User: My target is NAD kinase, the enzyme that phosphorylates NAD to make NADP, and I have a 79-residue minibinder design for it.

Target sequence: MTAHRNNIYLFYKKNEKILANLSSLHELAEQNGFNIVSTMKEANIIAALGGDGTFLQAVRKSGFRDDCLYAGVTLDEQPSFYCDFNIDEKEKMVEAMTNADIEVRRFPIIEVKVDQNPPFYCLNECTIRSSVIKTLTADVYINDLHFETFRGDGIVIATPTGSTAYNKSINGAVVDPLMDCMQISEIASLNNNTYRTLGSSFILSEQNSLTLRLGSYQNLNPIVGVDNEALNIQQLEKIEVKLHHQKIKTVKLKDNSFWRRVQRTFL

Starting binder: GLEEKKAELFAMIPEDMRDSMRELLDELAEAMKQGASDEEVWQALMQASIDYEDENGLEPNFQWIYNAARKGWQVLKAQ

Computed backbone of the complex, before any changes:
Amino acid sequence: MTAHRNNIYLFYKKNEKILANLSSLHELAEQNGFNIVSTMKEANIIAALGGDGTFLQAVRKSGFRDDCLYAGVTLDEQPSFYCDFNIDEKEKMVEAMTNADIEVRRFPIIEVKVDQNPPFYCLNECTIRSSVIKTLTADVYINDLHFETFRGDGIVIATPTGSTAYNKSINGAVVDPLMDCMQISEIASLNNNTYRTLGSSFILSEQNSLTLRLGSYQNLNPIVGVDNEALNIQQLEKIEVKLHHQKIKTVKLKDNSFWRRVQRTFL
Amino acid sequence: GLEEKKAELFAMIPEDMRDSMRELLDELAEAMKQGASDEEVWQALMQASIDYEDENGLEPNFQWIYNAARKGWQVLKAQ
């Protein structure tokens, strides 16, 4: 039996506009040789209907698959970094189904290992912060080098596509998603005779890993941010972060470059 | 020990999830013997909690998904 390469799973939170469009989306898919399936496991294409937040949820709940294509569909006219389609622009969806102007981009992701557990992934960023108004203290390693001892409100490790999210709000650089790197940015670091940090963001290539060691310090209930999710981790001792060797594949129209989206959103 | 780790896992999941979790743990233990990667096993553990939330119309709770997966992982490693 030939495997169906054109199986689409629609990922969404129910709302009136999506429900009003489901029948037409099913019809559109069938008319163009696609099947809408009932499980993510069956899908070759995962279409997130919502916005960037829904897109992040779809990637996470499906398990950051490298064997499928992710596509973002917005419900309104607001700018989006992961969504190339709008639910009201079905002509562009037909064009994508016929491959006229589809570009498949491969976005770097970071893998995050907490203590002895297997890694999980982030598409935008991983953050480590104190859960209270109290400084976080951590020894920062680049590979085997004890690079600095950080004390401050927190640390952000961003992917290139995530460079426009939290990273940007704390003066990190916007990074082209074609670069295989991750950016480490400081949230309100302290610099004195005891605690000295670089005092600015720095960027690590694919060949490097970052380790934060927190176990020697009395950090109360640190919060680990995982894209748009948060974890409280009791007795957090160590976090290891590196670029993952696999990337996620997303649908991108040729005339909707990353820099055009940055311009549209921020200027 | 193993029995202590199982007790911790089952205490944090709903009672109606326990039979499916037992079955999953047995399946994953066999898959690990047959060469399944740590990533595949970890994702399957997280997926069990995700599926339970979806089936019961619950709001996403990543903290619970992660904690349940971590406890399931500890059970599998203790075997």

What does the site look like?

Reply: It includes a basic helical patch at Arg60 and Lys61, a loop and strand running from Asn117 to Tyr121, and strand residues including Val226, Glu229, Leu231 and Asn232. The binder faces these mainly with its third and fourth helices. All structures and outcomes here come from computation, not experiment.

User: Call the best design so far the incumbent. I need something at least as good. Does mutating binder Glu39 to Ile, Gln43 to Leu and Ile50 to Glu clear that bar?

Reply: No, it is predicted to fall far short. In the starting design's third helix, Glu39 hydrogen-bonds to target Tyr121, Gln43 grazes target Lys61 through Gly63, and Ile50 rests against that lysine. The variant has no reliable bound structure, and no mutation can be blamed individually.

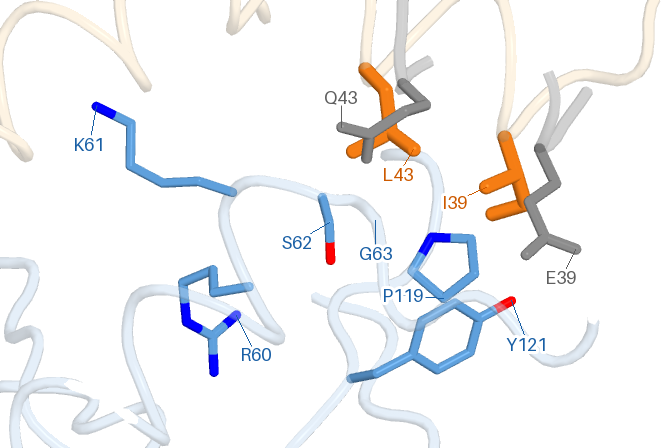
Glu39 to Ile and Gln43 to Leu, with old side chains gray, new ones orange, and target residues, including Lys61 and Tyr121, blue. Only one of the repeated predictions is pictured each time, with dashes for its possible hydrogen bonds; the text counts only contacts that most of the models share.

User: Pick the word for binding with Gln63 to Ala, Tyr66 to Phe and Arg70 to Gln: stronger or weaker?

Reply: Weaker, by a wide predicted margin. On the fourth helix, Gln63 hydrogen-bonds to the backbone of target Asn232, while Tyr66 hydrogen-bonds to target Asn117 and Arg70 lies against it. Alanine and phenylalanine cannot make those side-chain bonds, which may contribute, though the variant's placement is uncertain.

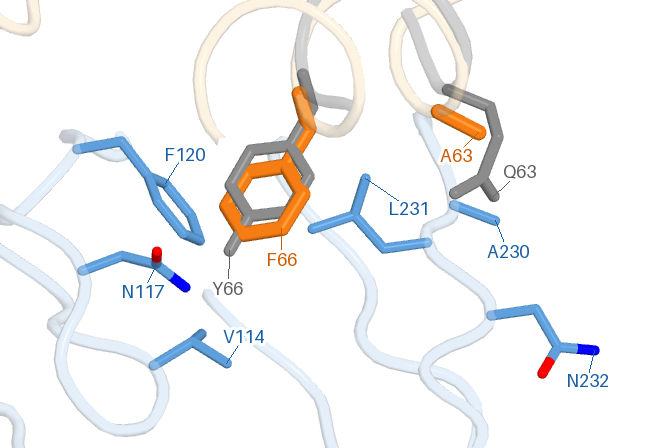
Tyr66 to Phe and Gln63 to Ala, with target Asn117, Phe120, Leu231 and Asn232.

User: Is the design with Trp42 to Ser, Gln47 to Trp and Arg70 to Thr a stronger or weaker binder than the incumbent?

Reply: Weaker, according to the prediction. Trp42 covers target Pro118, Gln47 brushes target Lys61, and Arg70 meets target Asn117. Aromatic rings stack well on proline, so losing one is a plausible cost, but the new contacts cannot be established.

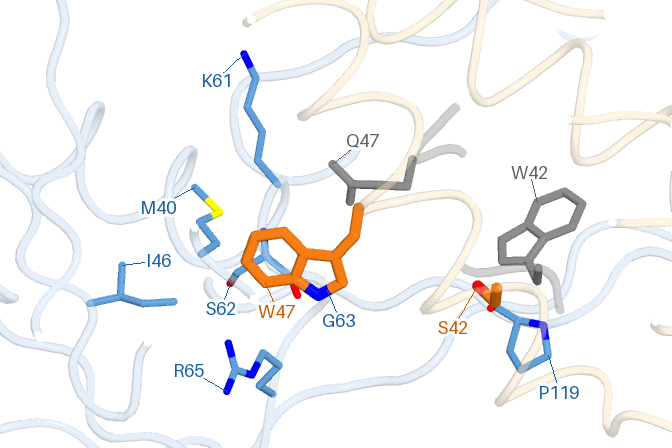
Gln47 to Trp and Trp42 to Ser, overlaid on the incumbent's pose, with target Met40, Lys61 and Pro119.

User: True or false: Phe62 to Arg changes binding very little.

Reply: False; predicted binding deteriorates sharply. Phe62, on the fourth helix, nestles among target Arg60, Val226, Glu229 and Leu231. With arginine, no convincing complex emerges. This patch probably favors a nonpolar ring over a positive charge beside its own Arg60.

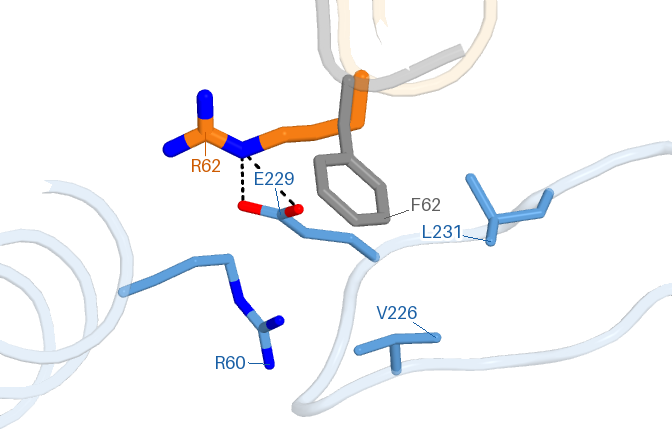
Phe62 to Arg, with target Arg60, Val226, Glu229 and Leu231.

User: Does Arg70 to Leu give better affinity than the incumbent has?

Reply: Yes, better predicted affinity, and this becomes the incumbent. Leucine lies against target Asn117 as arginine does, and binder Trp42 gains a hydrogen bond to the backbone of target Pro119. A shorter, uncharged side chain may let the binder settle against this loop, although the local contact alone does not explain the gain.

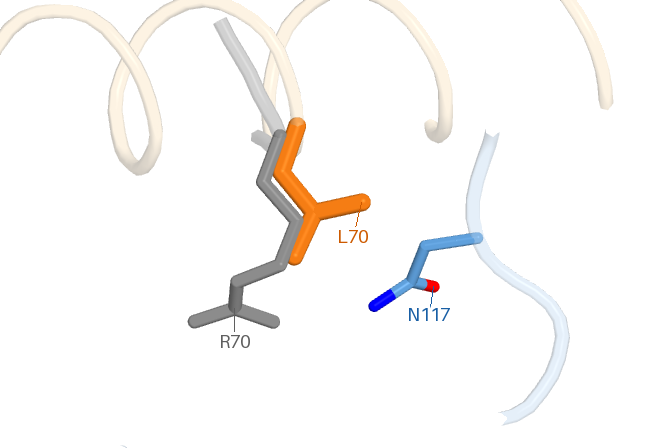
Arg70 to Leu, with target Asn117.

User: With Leu70 carried forward, should Glu59 to Leu, Phe62 to Trp and Gln63 to Glu keep, gain or lose binding?

Reply: They are expected to lose a great deal. In the incumbent, loop residue Glu59 only skims target Lys13, whereas Phe62 and Gln63 both press on target Leu231. Tryptophan might be too bulky there, but with three mutations and no trustworthy structure, that is conjecture.

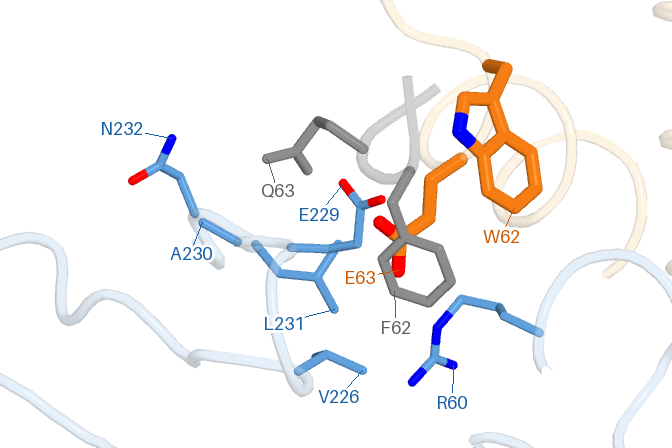
Phe62 to Trp and Gln63 to Glu, overlaid on the incumbent's pose, with target Arg60, Leu231 and Asn232.

User: Does Ile50 to Lys at least match the incumbent?

Reply: No, its computed binding falls far short. Ile50 leans on target Lys61, and the variant has no dependable placement. A likely reason is that lysine replaces nonpolar packing with a positive charge facing an already basic patch.

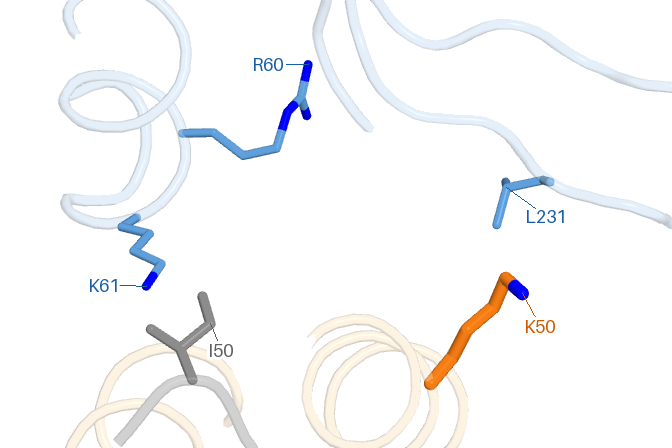
Ile50 to Lys, overlaid on the incumbent's pose, with target Arg60, Lys61 and Leu231.

User: Which word fits Phe62 to Val, Gln63 to Ser and Leu70 to Arg: stronger or weaker?

Reply: Much weaker, as modelled. The new contacts are unresolved, but valine may underfill the space beside target Val226 and Leu231, and serine may not reach target Asn232 as glutamine does. Restoring Arg70 also undoes a favorable mutation.

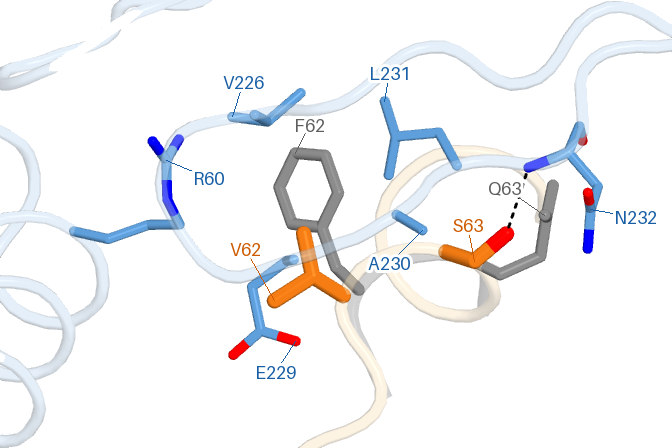
Phe62 to Val and Gln63 to Ser, with target Val226, Leu231 and Asn232.

User: Is the design with Glu39 to Met, Tyr66 to His and Leu70 to Tyr stronger or weaker than the incumbent?

Reply: It is predicted to be far weaker. Besides bonding to target Asn117, Tyr66 lies across target Phe120 and Leu231, which the smaller, more polar histidine may cover poorly. Glu39's bond to target Tyr121 and Leu70's contact with Asn117 are also at stake. No credible complex shows what replaces them.

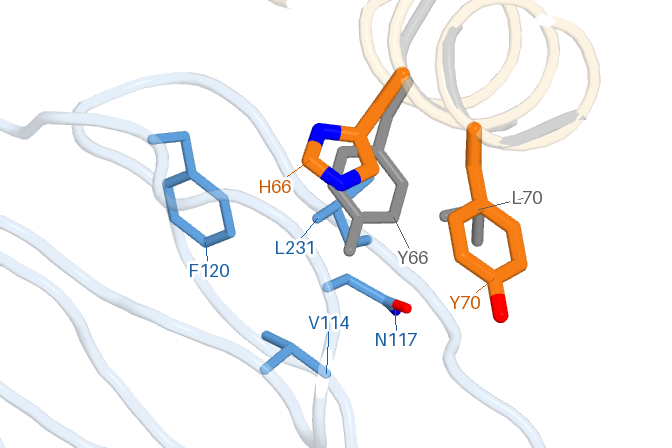
Tyr66 to His and Leu70 to Tyr, overlaid on the incumbent's pose, with target Asn117, Phe120 and Leu231.

User: True or false: Gln63 to Asp changes binding very little.

Reply: True, predicted binding is about equal, so the incumbent stays. Aspartate keeps both the contact with target Leu231 and the hydrogen bond to the backbone of target Asn232. Binder Asn67 gains a bond to that same backbone, while binder Glu39, Trp42 and Gln47 lose theirs to target Tyr121, Pro119 and Lys61. These shifts may roughly cancel.

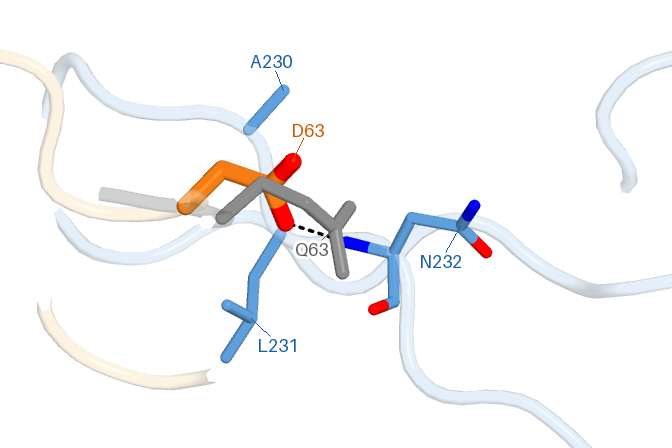
Gln63 to Asp, with target Ala230, Leu231 and Asn232.

User: Does Trp42 to Tyr improve on the incumbent's affinity?

Reply: No, modelled affinity is poorer. Tyrosine still covers target Pro118 but lacks tryptophan's hydrogen bond to the backbone of target Pro119. That loss may matter in this design, or the added hydroxyl may fit poorly; the contacts do not settle it.

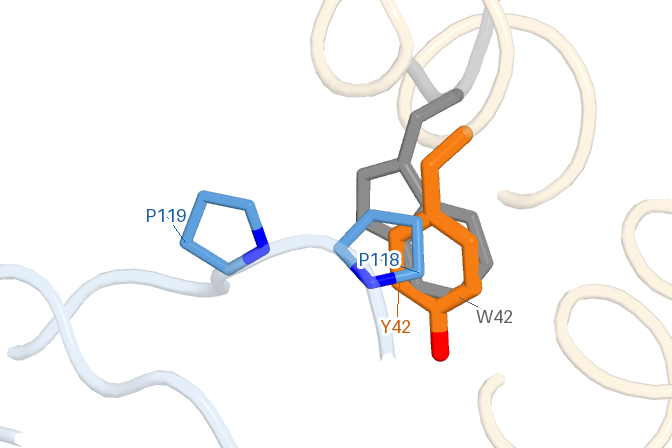
Trp42 to Tyr, with target Pro118 and Pro119.

User: Are Asp54 to Asn, Glu59 to Arg and Phe62 to Leu expected to keep, gain or lose binding?

Reply: A large loss is expected. Asparagine lacks the charge behind Asp54's salt bridge to target Lys61, arginine could repel target Lys13, and leucine removes the ring beside target Leu231. Any of these could contribute, and the variant cannot be placed with confidence.

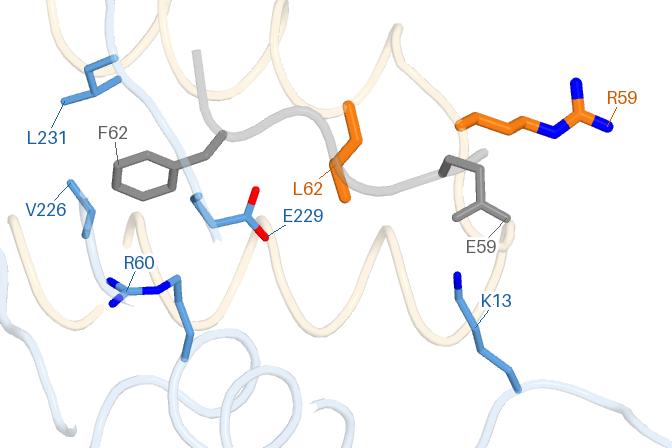
Phe62 to Leu and Glu59 to Arg, overlaid on the incumbent's pose, with target Lys13, Arg60 and Leu231.

User: Does the design with Trp42 to Phe, Ile50 to Tyr and Gln63 to Asp meet the incumbent's standard?

Reply: Yes, it is predicted to surpass it, so all three mutations carry forward. Phe42 keeps the contact with target Pro118 but gives up the bond to Pro119. Tyr50 spans target Arg60 and Lys61, where isoleucine reaches only the lysine. Asp63 holds the bond to target Asn232 but no longer rests on Leu231.

Elsewhere, binder Glu53 gains a salt bridge to target Lys61, and binder Glu39 meets target Pro119 while nearing the like charge of target Glu111. Tyrosine's broader coverage is an appealing explanation, since Asp63 alone changes little, but its effect is not isolated.

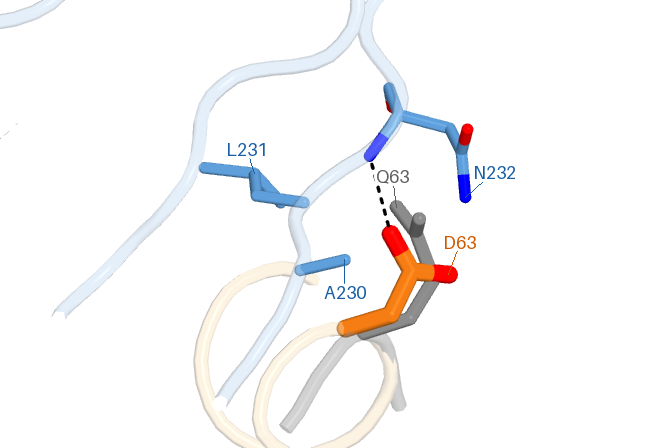
Gln63 to Asp, with target Ala230, Leu231 and Asn232.

User: Choose for Glu53 to Asp, Phe62 to Asp and Tyr66 to Gln: stronger or weaker?

Reply: Far weaker than the new incumbent, by prediction. Both rings that lie on target Phe120 and Leu231 are gone. Asp62 could also repel target Glu229, and the shorter Asp53 might miss target Lys61, though the bound arrangement is too uncertain to tell.

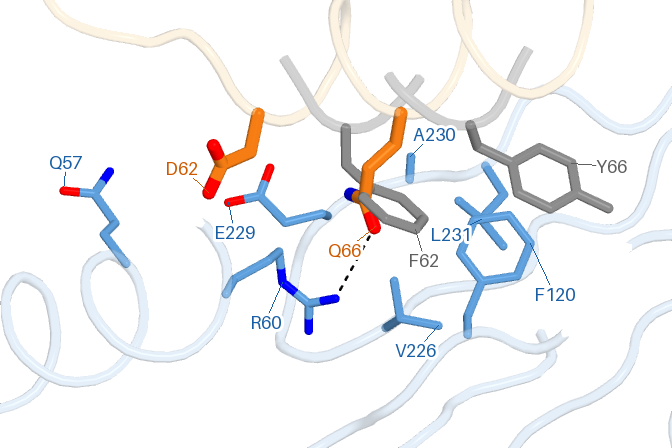
Tyr66 to Gln and Phe62 to Asp, with target Phe120, Glu229 and Leu231.

User: Do Met46 to Ile, Asp51 to Arg and Phe62 to Gln make a stronger or weaker binder?

Reply: A much weaker one, as computed. Gln62 touches only target Glu229, whereas Phe62 also reaches target Arg60, Phe120, Val226 and Leu231. Ile46 loses methionine's faint contact with target Pro119 and Phe120, and binder position 51 has no stable contact either way.

Binder Asp63 and Tyr66 also lose their hydrogen bonds, and extra packing by binder Phe42, Leu70 and Trp73 apparently does not compensate. Losing Phe62 is the likeliest cause, though the other mutations may contribute.

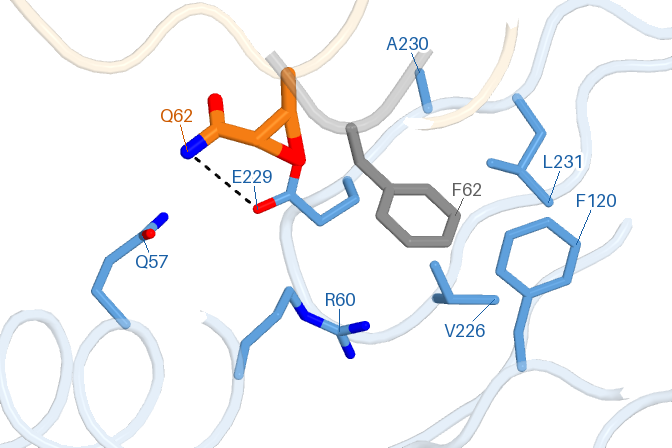
Phe62 to Gln, with target Arg60, Phe120, Val226, Glu229 and Leu231.

User: Which design is best overall?

Reply: The one carrying Trp42 to Phe, Ile50 to Tyr, Gln63 to Asp and Arg70 to Leu. It is predicted to bind far better than the start, with a confidently modelled interface.

Final sequence: GLEEKKAELFAMIPEDMRDSMRELLDELAEAMKQGASDEEVFQALMQASYDYEDENGLEPNFDWIYNAALKGWQVLKAQ

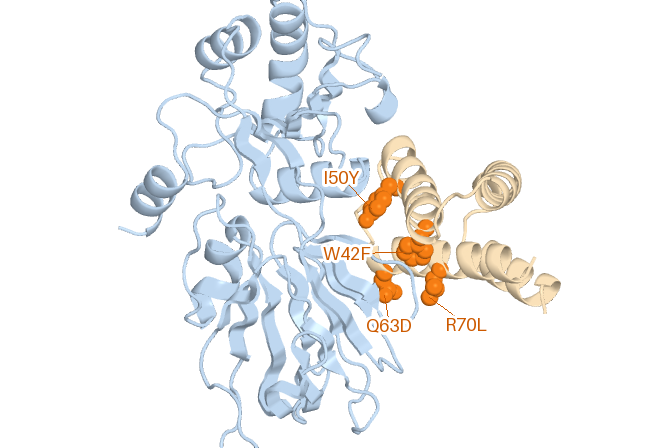
The final complex, with the target pale blue, the binder pale orange, and side chains that differ from the start as orange spheres.

User: What does this target want from a binder?

Reply: The predictions favor an aromatic center, with binder Phe62 and Tyr66 over target Phe120 and Leu231. Every design replacing either fares much worse, although only Phe62 to Arg stands alone. Beside them, binder position 63 suits glutamine or aspartate, bonding to the backbone of target Asn232.

Along the target's Asn117 and Pro118 loop, they favor leucine over arginine at binder position 70, and tryptophan or, in the final combination, phenylalanine at 42. Opposite target Arg60 and Lys61, they favor an uncharged packing residue at binder position 50, tyrosine in the best design, with an acidic neighbor for a salt bridge.

They argue against tyrosine at binder position 42, charged residues at 50 or 62, and giving up the central rings.